User: The target is a phospholipase from Nonomuraea, or possibly one domain of it: MVGSSLAALALITAFPAPAVTLQQKLTALSALTQPTARSAAAWRAAWQDRSSWAPYAFDWSTDLCSGSPDKPLGFDFSLPCVRHDFGYRNYKAMGRLPAHRERVDQAFLFDLGRVCAAYAEIRKTACDRLARSYYQAVRRLGAVY

The starting design is a 63-residue minibinder: MSKITEKEFEKIVEELKKQFFEKLLKDRKKSKSSKRKKKIFYPVSYMFGLAVKNLYEFFFEDN

Backbone model:
Amino acid sequence: MVGSSLAALALITAFPAPAVTLQQKLTALSALTQPTARSAAAWRAAWQDRSSWAPYAFDWSTDLCSGSPDKPLGFDFSLPCVRHDFGYRNYKAMGRLPAHRERVDQAFLFDLGRVCAAYAEIRKTACDRLARSYYQAVRRLGAVY
Amino acid sequence: MSKITEKEFEKIVEELKKQFFEKLLKDRKKSKSSKRKKKIFYPVSYMFGLAVKNLYEFFFEDN
């Protein structure tokens, strides 16, 4: 019986990759949505290689920055908005957004701050004040969204 | 610790208003119902007001 060689035969017969468990999906989602450089880099790598994440069935859709410009006064907030959408849409799809919304919003502020760190003096401070505005808006409007 | 004049600030606000208005119109075009079209105005106007407020405080108030 070939059943005893099933693992090797499954690779040969192109058995579908096993779906991840709910807990594996939640662990990955948490790791990709932290207010840290490591988490932002991990998310960016996943965003650039979405097909390898297919077993996780994440929602990768985005409207960039909802209700606001993607590049206000030339400051490119688009990727921070994409990562924020990722956190919101996936936690919302799993019925868990209220428990994680504050942290996902903090990761958004962290990402916006990384964009602003590329500037100096008056431009950096202007960028940081716009970033504060975007953060304040999701804190107030994100629960209604 | 203001580094700009009121006229310079007005130019910044006008550019920001243009960017928010363009986003508002773009979002309205994507909406397929008049109910959703009405719902997008408040979030856009709220965010614009916050942006103007936080920039004003930076340029014209103590940090």

Where do they meet?

Expert: The binder's first helix lies along a target loop running from Cys65 to Leu73. Its second helix mainly covers a helical stretch of the target from Ile122 to Leu141, where nonpolar side chains sit among polar ones. All structures and binding changes here are computed predictions, not measurements.

User: What does Asn54Asp do in the binder's second helix?

Expert: It is predicted to be strongly deleterious. Asn54 hydrogen-bonds to the target's Ser133 and Gln136, rests against Arg129, and also bonds to that arginine through its backbone. Aspartate keeps only the Ser133 bond, and new hydrogen bonds elsewhere do not compensate. Its side chain cannot donate a hydrogen bond as the amide can, which probably undoes this polar network. Asn54 stays.

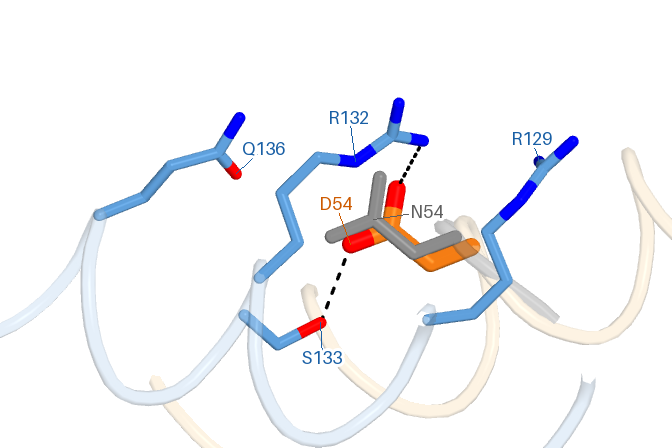
Asn54Asp is shown with the old side chain gray, the new one orange, and target residues Arg129, Arg132, Ser133 and Gln136 blue. Throughout, dashed lines are the polar contacts of just the one model drawn; some don't hold up in repeat predictions, and the text doesn't count them.

User: And Asn63Ser, at the binder's C-terminus?

Expert: The prediction is neutral. Asn63 only grazes the target's Arg129, and serine finds no lasting partner, so there seems little to lose. The starting design is retained.

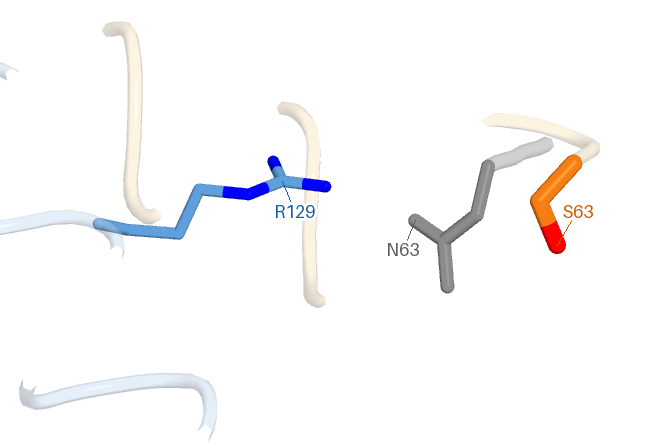
Asn63Ser is shown with target Arg129.

User: How does Leu50Ile fare in the second helix?

Expert: The modelled interaction is essentially unchanged, and Leu50 remains. Both residues lie against the target's Ser133, Gln136 and Ala137, with a backbone hydrogen bond to Ser133. This spot apparently accepts either branching pattern.

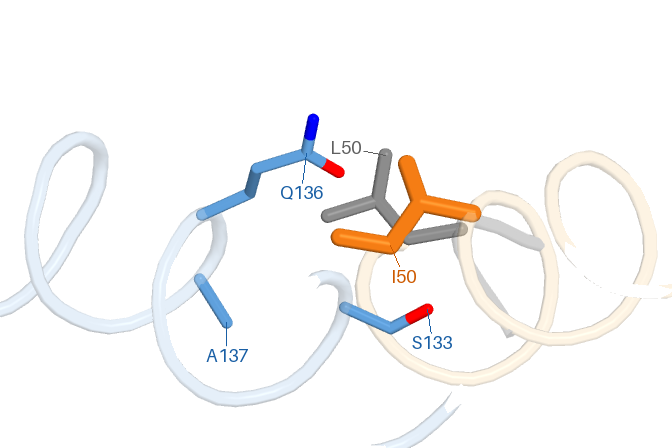
Leu50Ile appears beside target Ser133, Gln136 and Ala137.

User: What about Phe20Ser in the first helix?

Expert: The modelled interaction gets weaker. Phenylalanine covers Ser68 and Pro69 of the target loop, whereas serine reaches only Pro69. A small polar side chain probably cannot replace the broad packing face of the ring, so Phe20 is kept.

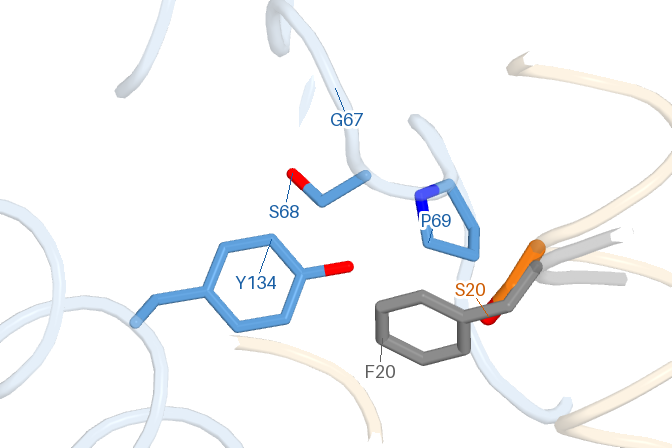
Phe20Ser is drawn with target Gly67, Ser68, Pro69 and Tyr134.

User: What happens with Met47Ile in the second helix?

Expert: This replacement is predicted to be beneficial and gives the best design so far. Isoleucine meets the same target residues as methionine: Gly67, Ser68, Tyr134 and Ala137. Elsewhere, binder Leu16 gains target Pro72, while binder Tyr46 loses target Ala137. The contacts offer no clear explanation, but a stiffer, branched side chain may fit better between the target's loop and helix.

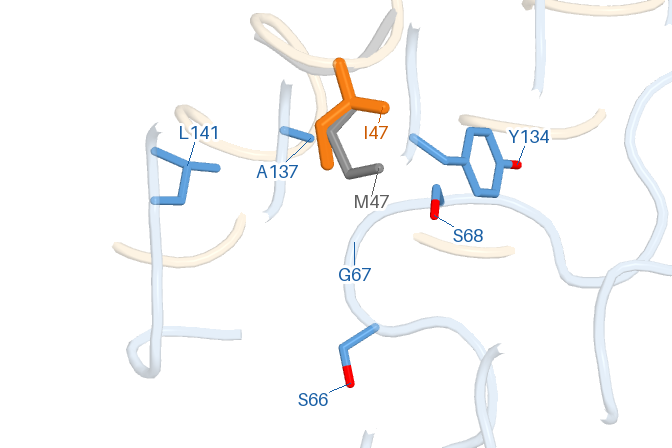
Met47Ile is shown among target residues including Gly67, Ser68, Tyr134 and Ala137.

User: With Ile47 in place, what does Pro43Ile do, one turn earlier?

Expert: The modelled interaction gets stronger. Proline hardly reaches the target's Leu141 and Tyr145, while isoleucine settles against both. Burying more nonpolar surface is a likely reason, and removing proline may also help the helix. The best design so far now carries Ile43 and Ile47.

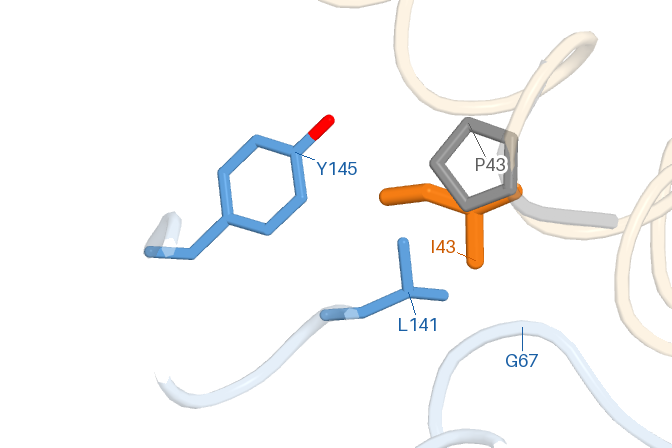
Pro43Ile appears with target Gly67, Leu141 and Tyr145.

User: How does that design respond to Lys23Asn in the first helix?

Expert: The change is predicted to be deleterious. Lys23 stretches along the target's Ser66, Ser68 and Pro69 and hydrogen-bonds to the backbone of Cys65. Asparagine keeps only Ser68 and Pro69, presumably being too short to make the bond. Binder Ile43 also loses target Tyr145. Lysine stays.

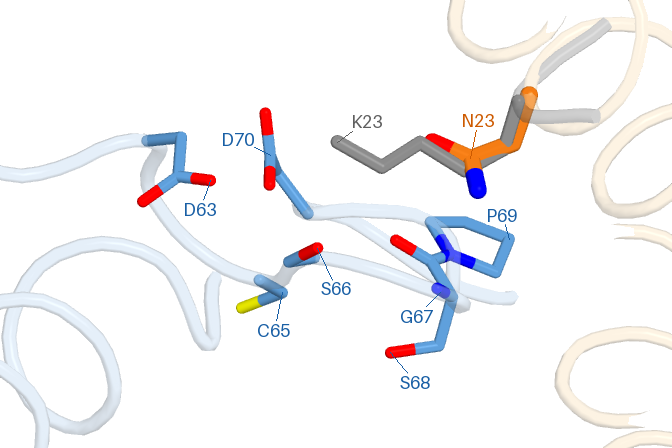
Lys23Asn is drawn with target residues including Cys65, Ser66, Ser68 and Pro69.

User: And Leu16Phe, in the same helix?

Expert: The modelled interaction gets much weaker, so Leu16 is retained. Either side chain touches the target's Pro72, Leu73 and Leu130, but the second helix suffers. Binder Ile47 loses target Tyr134, and binder Leu50 loses both target Ala137 and its hydrogen bond to Ser133. The bulkier ring may wedge that helix out of position.

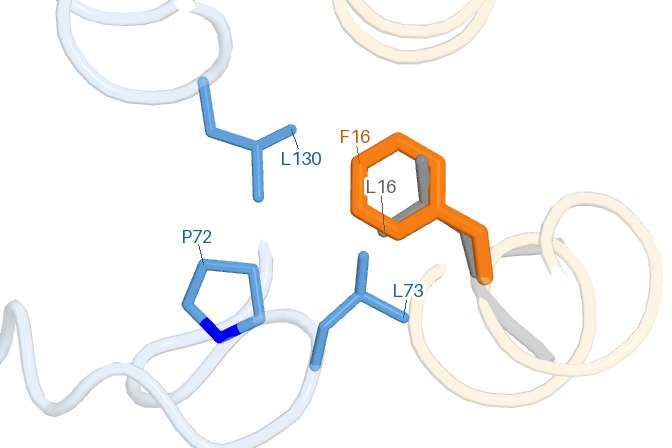
Leu16Phe is shown beside target Pro72, Leu73 and Leu130.

User: What comes of Leu55Tyr in the second helix?

Expert: It is predicted to be deleterious and is not carried forward. Leucine sits against the target's Ala126 and Leu130. Tyrosine gives up Leu130, reaches Leu73 and Arg129, and hydrogen-bonds to the Ala126 backbone. Meanwhile, binder Ile12, Leu16 and Leu50 lose contacts, suggesting that making room for the ring disturbs the surrounding fit.

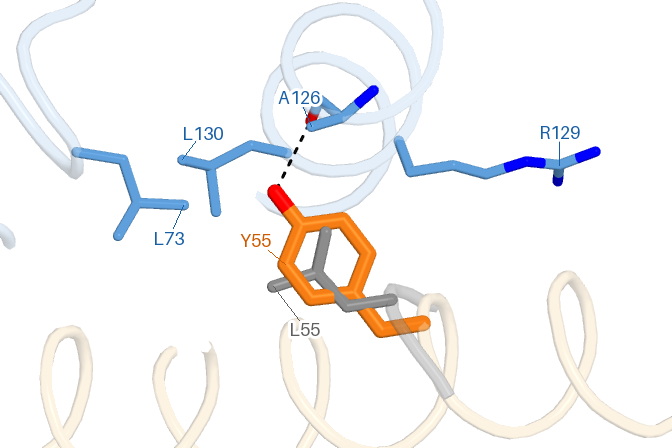
Leu55Tyr appears with target Leu73, Ala126, Arg129 and Leu130.

User: What does the charge reversal Lys38Glu do in that helix?

Expert: It is predicted to be neutral. Neither side chain engages the target consistently, which probably explains why the charge matters little. Lys38 remains.

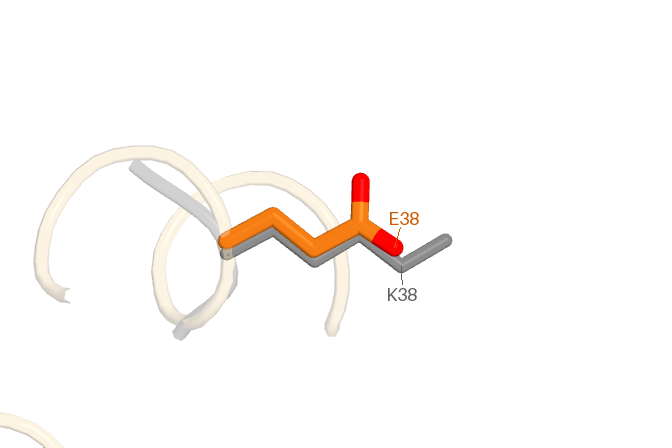
Lys38Glu is shown with no target residue close enough to draw.

User: How about Phe58Met, toward that helix's far end?

Expert: The modelled interaction holds about level, and Phe58 stays. Methionine preserves the ring's contacts with the target's Ile122, Thr125 and Arg129 and adds Ala126. A flexible nonpolar chain seems to serve as well as an aromatic one here.

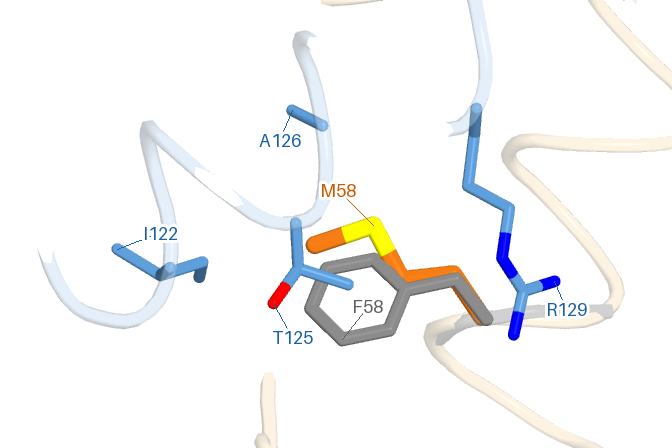
Phe58Met is drawn with target Ile122, Thr125, Ala126 and Arg129.

User: And Lys26Glu in the first helix?

Expert: The predicted effect is neutral. Neither lysine nor glutamate has a stable partner on the target, so the reversal appears to break no direct interaction. Lys26 is kept.

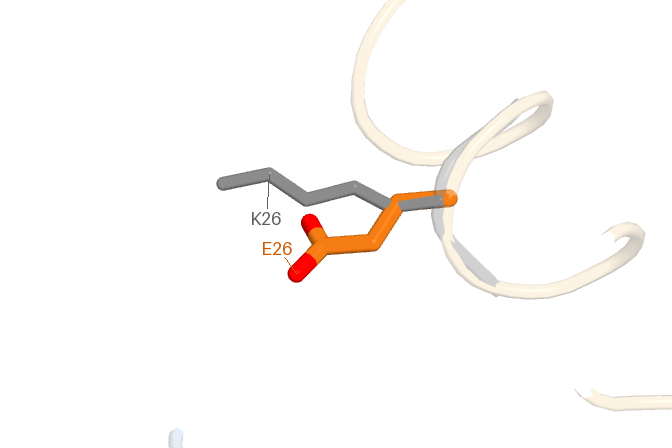
Lys26Glu appears with no target residue within drawing range.

User: What happens with Glu61Leu in the second helix?

Expert: This design is predicted to bind about as well, and Glu61 remains. Like glutamate, leucine makes no persistent contact with the target. A hydrogen bond appears between binder Tyr46 and target Arg140, without evident benefit.

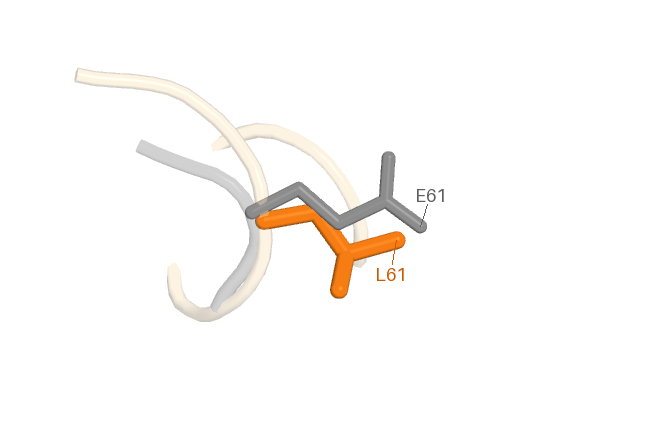
Glu61Leu is shown with no target residue near enough to include.

User: What does Glu15Ile do in the first helix?

Expert: It is predicted to be neutral and is not adopted. Both side chains lean on the target's Leu73. Glutamate's methylene groups may already supply what packing this position offers.

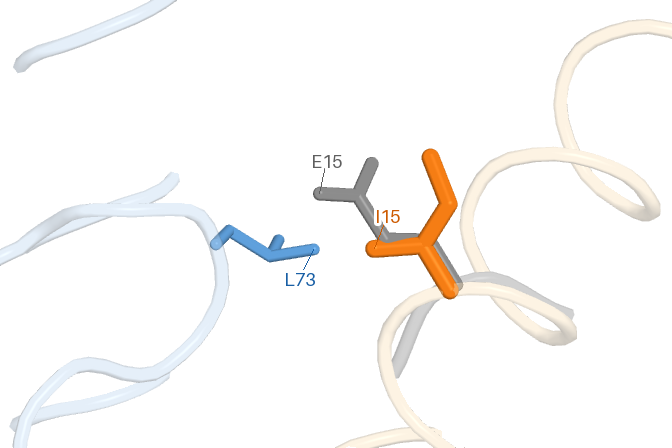
Glu15Ile is drawn beside target Leu73.

User: And Glu15Asp at the same position?

Expert: The modelled interaction hardly changes. The shorter aspartate only brushes the target's Leu73, so together with the isoleucine result, this suggests that the contact contributes little. Glu15 stays.

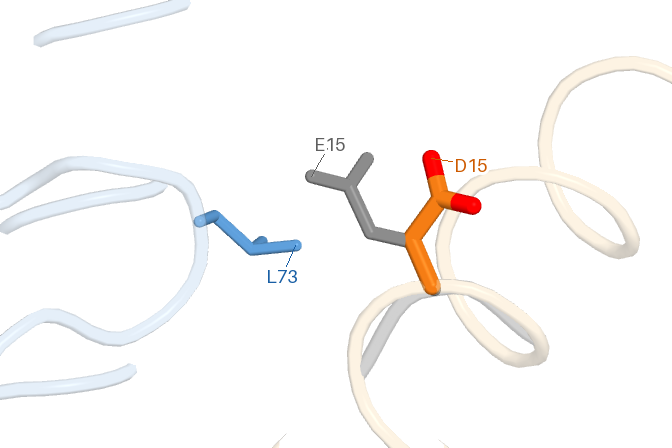
Glu15Asp is shown with target Leu73.

User: How does Ala51Ser fare in the second helix?

Expert: The prediction is neutral, so Ala51 is retained. Alanine makes only glancing contact with the target's Leu130 and Ser133. Serine skims those and Tyr134, but its hydroxyl gains no hydrogen bond to the target, which may be why it adds nothing.

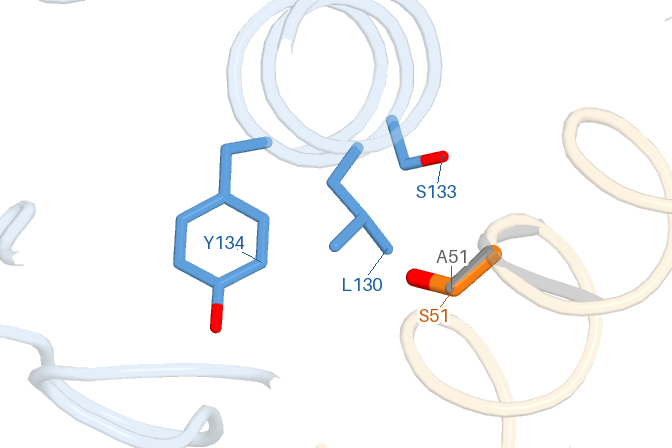
Ala51Ser appears with target Leu130, Ser133 and Tyr134.

User: Which design is best overall?

Expert: Pro43Ile + Met47Ile, which is predicted to bind far more strongly than the start, with a confidently modelled interface: MSKITEKEFEKIVEELKKQFFEKLLKDRKKSKSSKRKKKIFYIVSYIFGLAVKNLYEFFFEDN

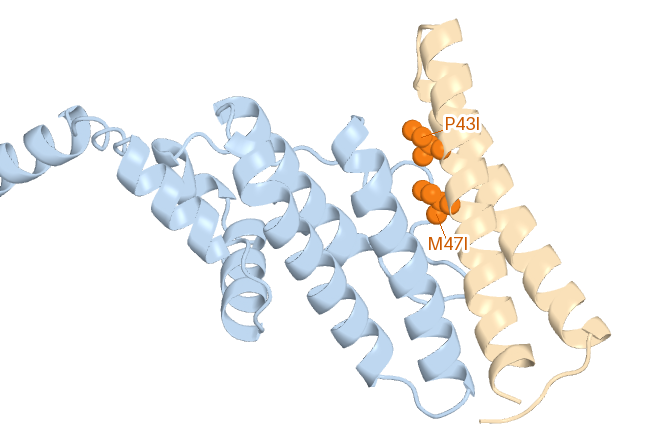
The whole final complex is shown with the target pale blue, the binder pale orange, and the Pro43Ile + Met47Ile side chains as orange spheres.

User: What does this target want from a binder?

Expert: The predictions favor isoleucine at binder position 43, against the target's Leu141 and Tyr145, and at 47, between the target's loop and helix. They also favor a broad ring at binder position 20, a long hydrogen-bond donor such as lysine at 23 to reach the target's Cys65 backbone, and an amide at 54 for the target's Ser133 and Gln136.

Binder positions 50 and 58 tolerate the similar nonpolar replacements tried, while 15, 26, 38, 51, 61 and 63 appear indifferent to those tested. The predictions argue against shortening binder Phe20 or Lys23, turning Asn54 into aspartate, or putting aromatic rings at 16 and 55, where leucine seems to fit without disturbing the rest of the interface.